# Minibinder design against the thioesterase YigI

A leucine on a strand of the bacterial medium/long-chain acyl-CoA thioesterase YigI marks this site, lying between a short loop and a patch of valine and methionine side chains. A 63-residue minibinder meets it with helices 1 and 2. Every structure and binding effect described here is computed, not measured.

Target sequence: MTAPADPHFSSRVRESFARQKAMALIGASLGVVTPGAVEIALPFRDDLTQQKGFVHGGIIGMIADTACGYAAFSLMPAGCSLVTVEYKINILAPATTALVARGEVVKAGRTLTVARAEVYAQDRTHVATMQQTLMMLAGRPDHPE

Starting binder: SSDEEEERLQDELFRKHSRLWNVYPISDARKREIVDALNEMGYAEAIKLVDRAEAIERAKAAQ

A model of the two together, with the target as the first chain:
């Protein structure tokens, strides 16, 4: 089920992402947006690293989490928002380059969506994998009025 | 209003589903079953299912 409920899903995703101050803080940008799939790019910066010079695991988590969320959001009707119920992340390799998080819906349902994100380094090293369960809040908009 | 009641049910479902998911050691296979079931019912019925699933987990923990 890959058809979006909202034909304006791409602009809705991009506008929501633009309001995320946390993404701006870390310098993340939204790449490709298709129904049920999104990419988030993160340039490398020294101030995003942990004590050994690798991108902090929490920062990796931020882009994976957001990629899952927008993959799910892209299939939802206008006028909805979502909340994360759970995610699990496995860090598979350290990272010292720019990263791309690729989020994809695994199963979209009326209320609950399961999404997955994969994070890759510039040389295509598989840095992390995440699965997330999300709940749609029908009729409760994504942004404050 | 009915919109206010629906929002209360959404919030209750979120709280209870999140507790079930994050407090108890539920297998991935069981989580998939519950997700599929919850997606086939309205909020009130979903809450009842989650309550029953939590009761089962609490009974296991008491053994």
């Amino acid at each position: 089920m890959t058809a979006p409920a909202d034909p304006h899903f791409s602009s809705r995703v991009r506008e929501s992402f633009a309001r995320q101050k946390a993404m701006a803080l870390i310098g993340a940008s939204l790449g490709v947006v298709t129904p049920g799939a999104v990419e988030i790019a993160l340039p490398f910066r020294d101030d995003l690293t942990q004590q050994k010079g690798f991108v902090h695991g929490g920062i990796i988590g931020m882009i994976a989490d957001t990629a899952c969320g927008y993959a799910a959001f892209s299939l939802m009707p206008a006028g909805c928002s979502l909340v994360t119920v759970e995610y699990k992340i496995n860090i598979l390799a350290p990272a010292t380059t720019a990263l791309v998080a690729r989020g994809e819906v695994v199963k979209a349902g009326r209320t609950l969506t399961v999404a997955r994100a994969e994070v890759y380094a510039q040389d295509r090293t598989h840095v992390a994998t995440m699965q997330q369960t999300l709940m749609m809040l029908a009729g409760r908009p994504d942004h404050p009025e | 209003s009915s919109d206010e009641e629906e929002e209360r049910l959404q919030d209750e479902l979120f709280r209870k589903h999140s507790r079930l998911w994050n407090v108890y050691p539920i297998s991935d296979a069981r989580k998939r079953e519950i997700v599929d079931a919850l997606n086939e019912m309205g909020y009130a019925e979903a809450i009842k299912l989650v309550d029953r699933a939590e009761a089962i987990e609490r009974a296991k923990a008491a053994q």

That leucine is Leu112. Residues numbered above 63 belong to the target, and the rest belong to the binder unless stated otherwise. Each trial mutates the reference, meaning the best design so far, beginning with the starting binder.

Trial 1. The mutation p.His17Leu replaces a helix 1 histidine that rests against Val85 and Leu112. The variant is predicted to associate far more readily than the reference and takes its place. Leu17 touches the same residues, so the gain probably comes from matching two aliphatic partners with a nonpolar side chain instead of a polar ring.

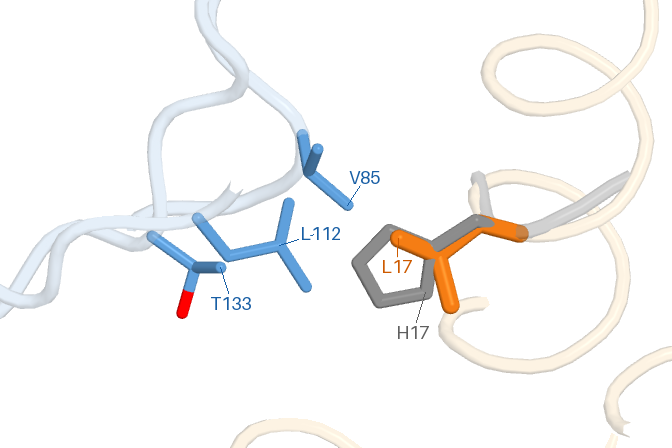
Binder mutation p.His17Leu, old side chain gray and new orange, with target Val85, Leu112 and Thr133 in blue. Each close-up shows one of several predicted models, with close polar atoms joined by dashes; a bond that most other predictions lack is treated as absent in the text.

Trial 2. Here p.Asn39Gln accompanies p.Tyr43Gln. Asn39, in helix 2, lies against Gly109 and Leu112 and hydrogen-bonds to the backbone of Arg110, Thr111 and Leu112. Tyr43, in helix 3, grazes Thr111, Met135, Met136 and Ala138. Against the reference, the variant loses heavily on predicted affinity and is dropped. It cannot be placed reliably on the target. Glutamine may be too long for the backbone bonds, though neither mutation is isolated.

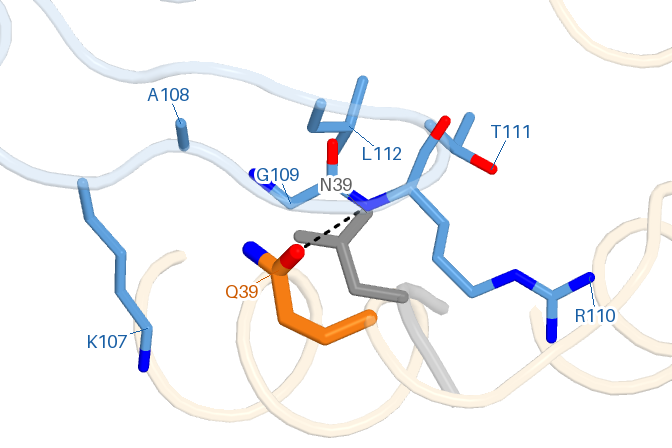
Binder p.Asn39Gln beside target Lys107 through Leu112.

Trial 3. The mutations p.Leu13Val and p.Leu38Val shorten a helix 1 contact with Met135 and a helix 2 contact with Leu112, respectively. Together they have a roughly neutral influence on modelled binding, and the reference stands. Both valines keep those partners and Val38 adds Thr111, suggesting that smaller nonpolar groups suffice.

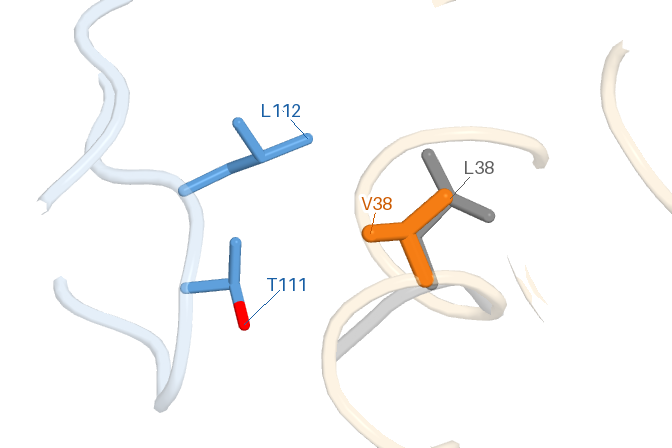
Binder p.Leu38Val with target Thr111 and Leu112.

Trial 4. Now p.Leu38Val, at the Leu112 contact, is paired with p.Glu7Arg, where helix 1 leans on Arg140. The pair is predicted to enhance affinity, and both mutations enter the reference. Val38 again adds Thr111, while Arg7 forms a salt bridge with Glu145 but stays against the like-charged Arg140. The bridge may help, although arginine is not tested alone.

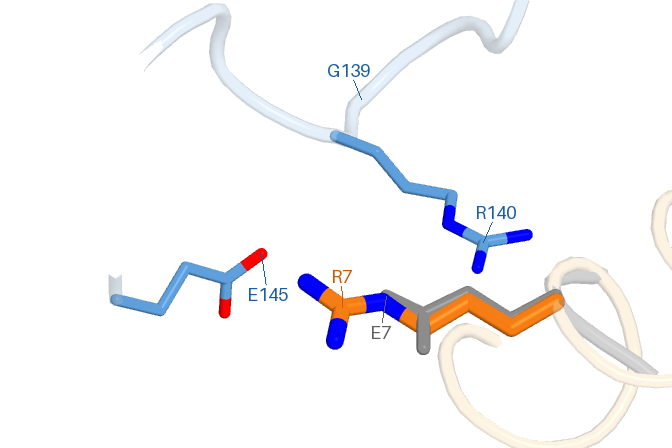
Binder p.Glu7Arg with target Gly139, Arg140 and Glu145.

Trial 5. The mutation p.Asn39Arg replaces the amide bonded to the backbone of Arg110 through Leu112. The variant is expected to associate far less readily than the reference and is discarded. No dependable bound arrangement emerges. A long, charged side chain plausibly cannot fit where the short amide sits.

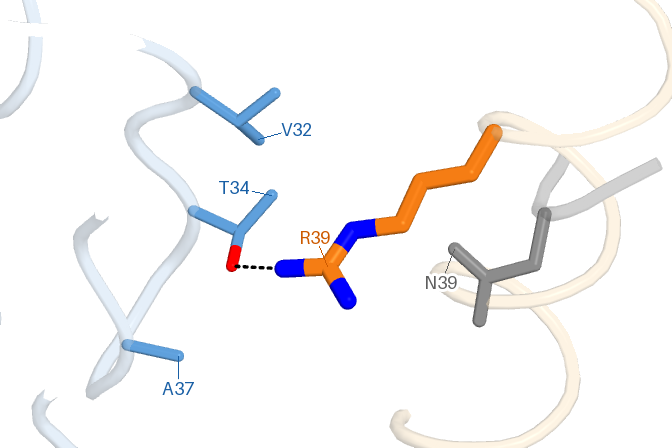
Binder p.Asn39Arg, with the earlier binder overlaid on the new pose, near target Val32, Thr34 and Ala37.

Trial 6. The mutation p.Asp3Ala changes a helix 1 residue with no stable contact, while p.Val38Ala trims the side chain touching Thr111 and Leu112. The variant loses on computed affinity, so the reference holds. Ala38 only brushes Leu112, and the Arg7 bridge to Glu145 disappears. Lost packing at position 38 is a likely cause, but position 3 could contribute.

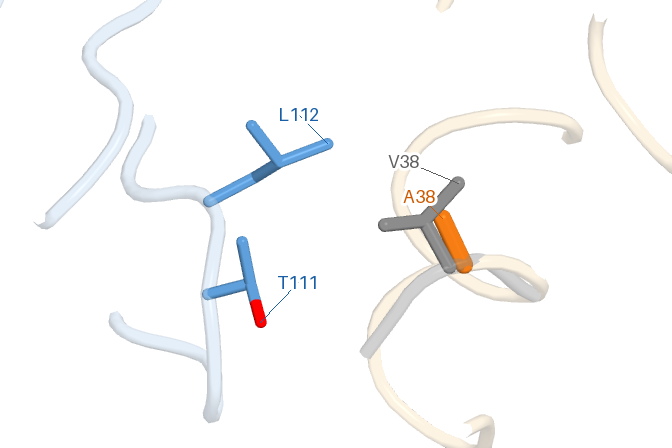
Binder p.Val38Ala with target Thr111 and Leu112.

Trial 7. In helix 1, p.Trp21Phe replaces a ring that covers Val85 and Glu86 and hydrogen-bonds to the latter. The mutation favors predicted binding and is carried forward. Phe21 keeps both partners without the hydrogen bond, and Lys31 now nestles against Glu86, its salt-bridge partner. The smaller ring may allow a closer fit.

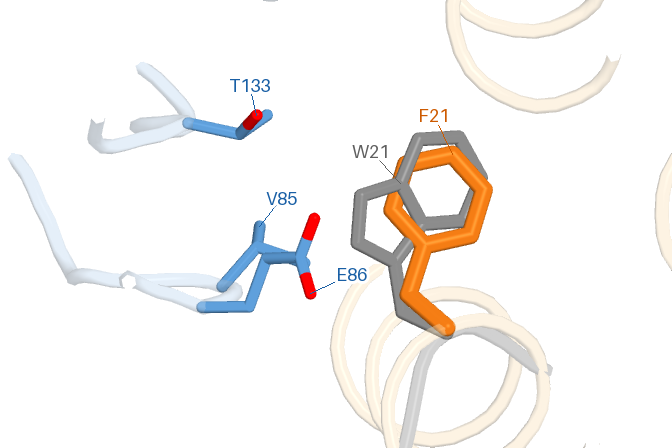
Binder p.Trp21Phe with target Val85, Glu86 and Thr133.

Trial 8. The mutation p.Glu6Asp shortens a helix 1 residue that skims Ala138, and p.Met41Val alters a loop residue whose backbone bonds to Arg110. The pair is predicted to preserve affinity and is not adopted. Asp6 has no lasting contact, and Val41 keeps the bond, which presumably depends little on the side chain.

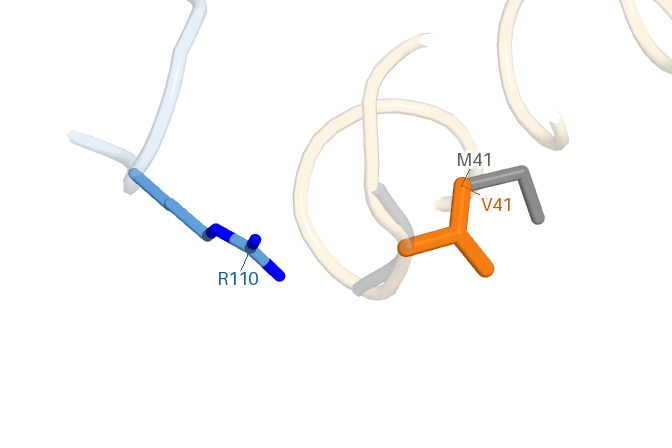
Binder p.Met41Val beside target Arg110.

Trial 9. The mutations p.Leu17Phe and p.Phe21Asn change two residues on Val85, the first also touching Leu112 and the second Glu86. The variant is modelled to associate less readily than the reference and is set aside. Phe17 keeps its partners, but Asn21 trades packing for a hydrogen bond to Glu86. Gln10, Lys31 and Val38 lose some packing, while Arg7 gains a bond to the Gly139 backbone. Uncovering Val85 or crowding position 17 could each be responsible.

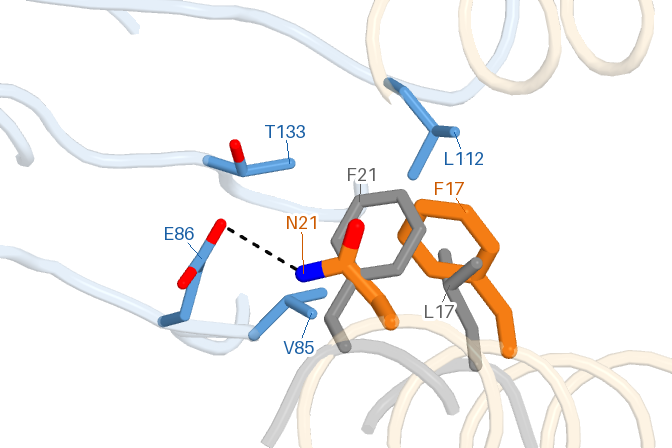
Binder p.Leu17Phe and p.Phe21Asn with target Val85, Glu86, Leu112 and Thr133.

Trial 10. In helix 1, p.Phe14Leu removes a ring spanning Val83, Thr84, Val85 and Met135. The variant ties on predicted affinity, leaving the reference unchanged. Leu14 reaches only Val83 and Met135, which may be the contacts that matter most here.

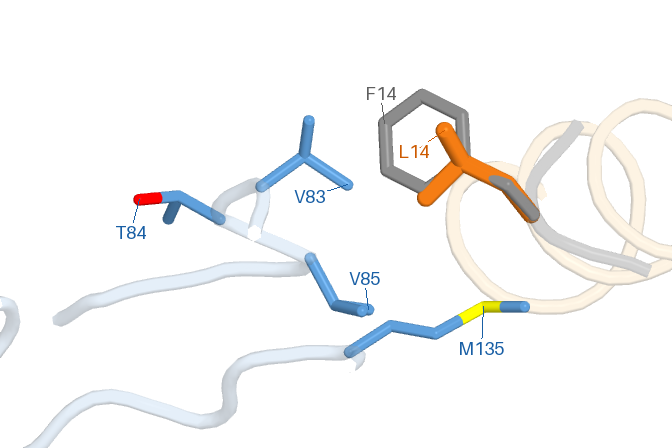
Binder p.Phe14Leu with target Val83, Thr84, Val85 and Met135.

Trial 11. The mutation p.Leu17Met exchanges the leucine lying on Val85 and Leu112. Its influence on computed binding is about neutral, and leucine stays. Met17 holds both contacts, although Gln10 slips off Met135. This fits a preference for nonpolar character more than for one exact shape.

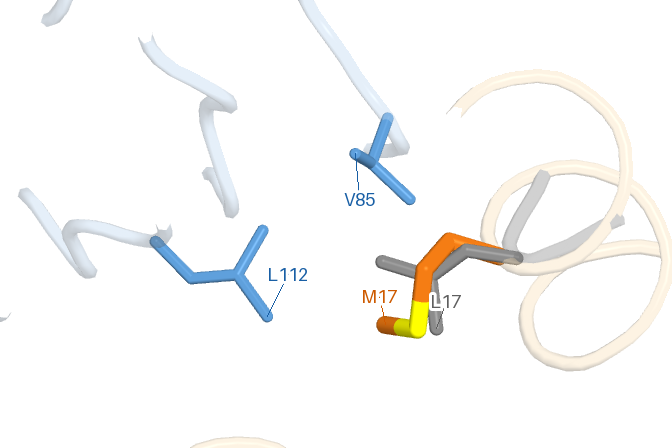
Binder p.Leu17Met with target Val85 and Leu112.

Trial 12. With p.Asn39Lys, a flexible cation replaces the amide that bonds to the backbone of Arg110 through Leu112. It is predicted to reduce affinity and is not kept. Lys39 lies along Lys107, Gly109 and Leu112, and its main chain bonds to those of Arg110 and Thr111. Asp36 and Glu40 gain contacts nearby, while Gln10 leaves Met135 and Val38 leaves Thr111. The rearrangement apparently falls short of replacing the amide.

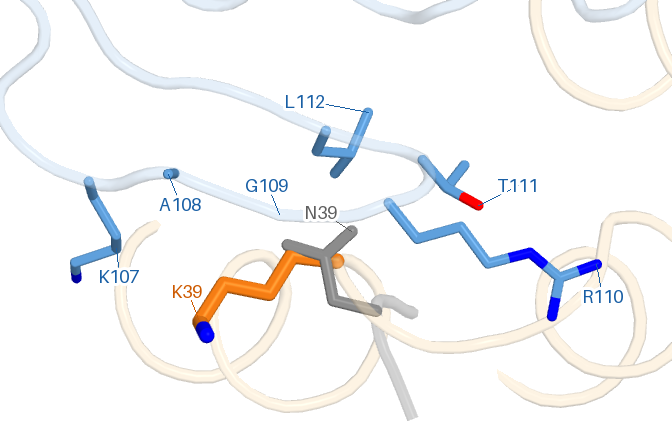
Binder p.Asn39Lys beside target Lys107 through Leu112.

Trial 13. In helix 1, p.Asp11Pro replaces a salt-bridge partner of Arg140, and p.Leu17Ala cuts back the side chain on Val85 and Leu112. The variant is expected to associate less readily, so the reference remains. Pro11 and Ala17 scarcely reach Arg140 and Val85, respectively. Other contacts shift, including a new salt bridge from Glu6 to Arg110. Lost packing, the missing Arg140 bridge and helix strain from proline are all plausible causes.

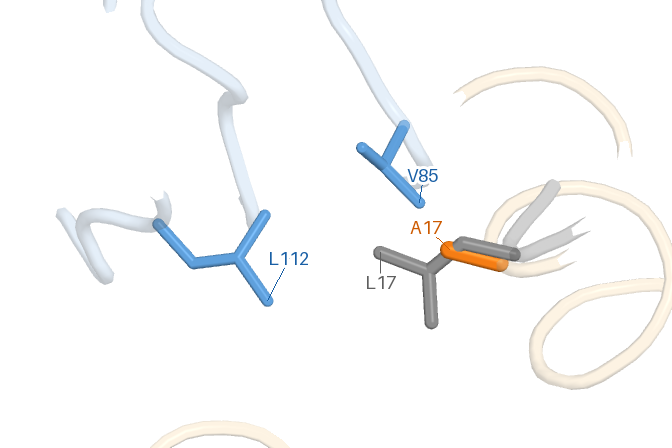
Binder p.Leu17Ala with target Val85 and Leu112.

Trial 14. The mutations p.Glu40Arg and p.Met41Arg sit where helix 2 runs into a loop, with Glu40 grazing Arg110 and the Met41 backbone bonding to it. The variant ties with the reference on modelled affinity and is not retained. Arg40 has no persistent contact and Arg41 only brushes Arg110, suggesting that these positions contribute little.

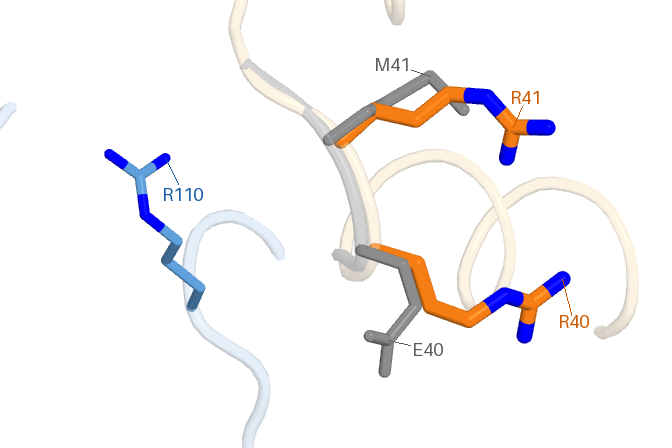
Binder p.Glu40Arg and p.Met41Arg beside target Arg110.

Trial 15. In helix 1, p.Gln10His replaces a glutamine that touches Met135 and Leu137 and hydrogen-bonds to Arg140 and the Ala138 backbone. The mutation disfavors predicted binding and is dropped. His10 rests on Leu137 and Ala138 but makes neither bond, probably because its rigid ring cannot reproduce the amide's reach and geometry.

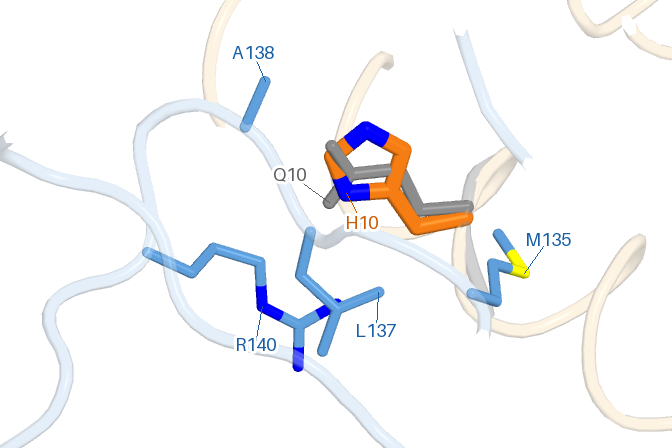
Binder p.Gln10His with target Met135, Leu137, Ala138 and Arg140.

Trial 16. In helix 2, p.Asp36His removes the acid that forms a salt bridge with Lys107. It is predicted to preserve affinity, and the reference is unchanged. His36 finds no steady partner, so the bridge seems to add little, as is common for charge pairs exposed to water.

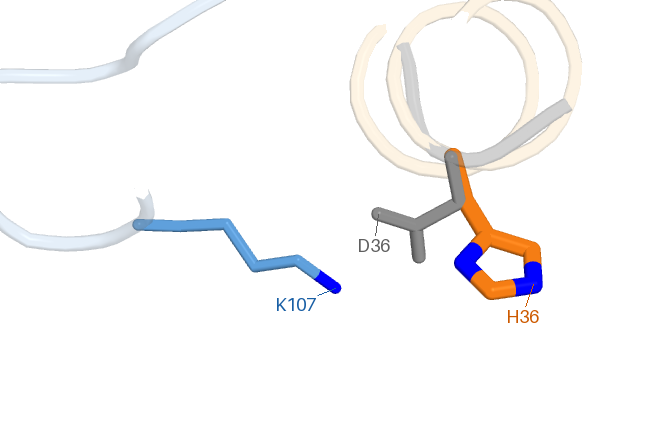
Binder p.Asp36His beside target Lys107.

Trial 17. The mutation p.Val35Ile enlarges a helix 2 side chain on Leu112. The variant is computed to associate about as readily as the reference and is not adopted. Ile35 also reaches Thr133, and Arg7 bonds to the Gly139 backbone. The contacts do not explain why these additions bring no gain.

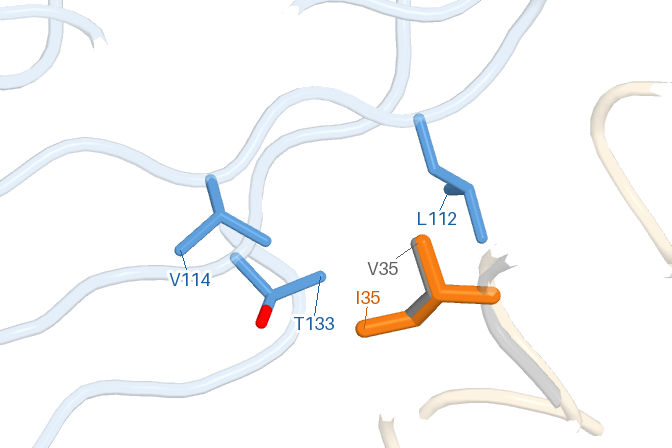
Binder p.Val35Ile with target Leu112, Val114 and Thr133.

Trial 18. The mutation p.Gln10Arg changes the glutamine that lies on Met135 and Leu137 and bonds to Ala138 and Arg140. Against the reference, it loses on predicted affinity and is discarded. Arg10 keeps Leu137 and the Ala138 backbone bond but gives up Met135 and the bond to Arg140, against which Arg7 also stops packing. Repulsion between Arg10 and nearby Arg140 probably contributes.

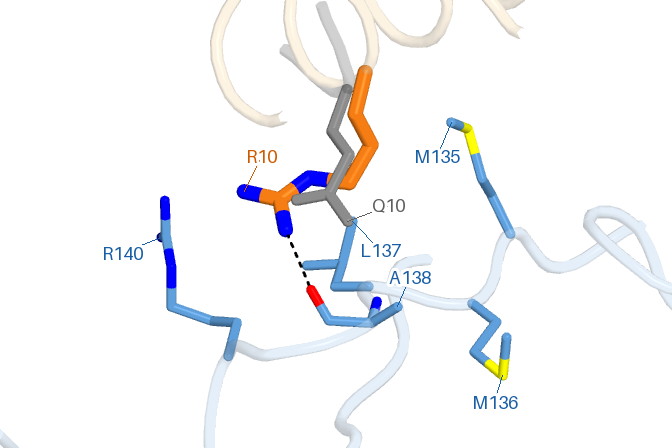
Binder p.Gln10Arg with target Met135 through Ala138 and Arg140.

Trial 19. With p.Asn39Leu, a nonpolar group of similar size replaces the amide bonded to the backbone of Arg110 through Leu112. The mutation strongly disfavors modelled binding, and asparagine stays. Leu39 touches Lys107 and Gly109, with only a main-chain bond to Arg110. Met41 and Tyr43 gain contacts, but Gln10, Phe21 and Val38 lose packing. Size alone seems insufficient without the side chain's hydrogen bonding.

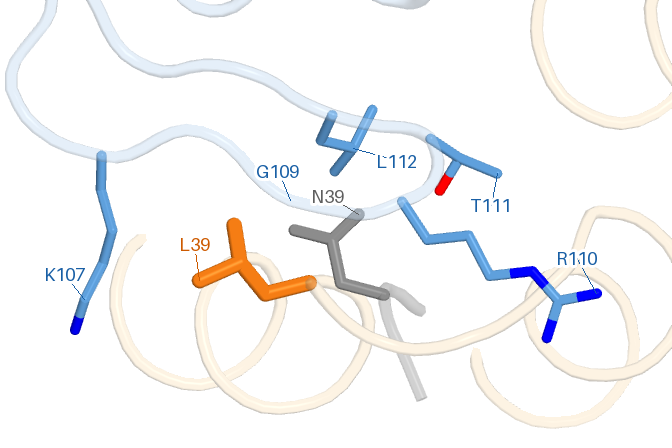
Binder p.Asn39Leu with target Lys107 and Gly109 through Leu112.

The best design overall is the reference established in trial 7. It carries p.Glu7Arg, p.His17Leu, p.Trp21Phe and p.Leu38Val, has a confidently modelled interface, and is predicted to bind far better than the starting binder.

Final binder: SSDEEERRLQDELFRKLSRLFNVYPISDARKREIVDAVNEMGYAEAIKLVDRAEAIERAKAAQ

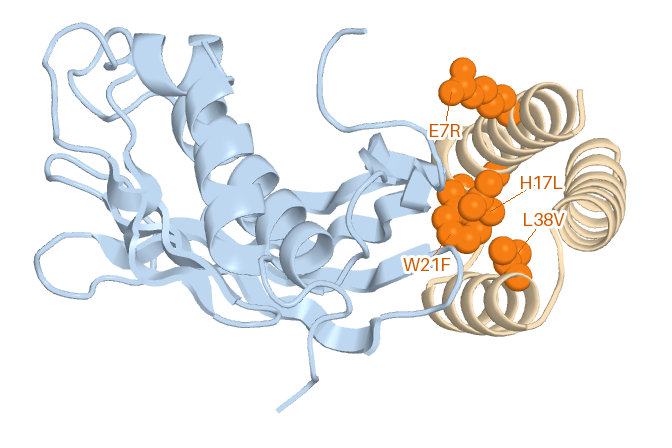
The final complex, target pale blue and binder pale orange, with side chains that differ from the start as orange spheres.

The predictions favor a binder that covers the target's Val85 and Leu112 with nonpolar side chains and anchors itself with two amides. The cover calls for leucine or methionine at binder position 17, phenylalanine over tryptophan at 21, valine or isoleucine at 35, and valine or leucine at 38. Phenylalanine or leucine at 14 extends it to Val83 and Met135. Of the anchors, Asn39 bonds to the backbone of Arg110 through Leu112, and Gln10 to Arg140 and the Ala138 backbone. Every tested variant replacing either has lower predicted affinity.

Charged contacts give less clear guidance. The Asp36 bridge appears dispensable, Lys31 is never varied, and Asp11 is never varied alone. Arg7 arrives together with Val38, and its bridge to Glu145 is absent from the final model. Beyond keeping both amides, the predictions argue against histidine at 17. More tentatively, because the evidence comes from paired mutations, they disfavor alanine at 17 or 38, proline at 11, and phenylalanine at 17 combined with asparagine at 21.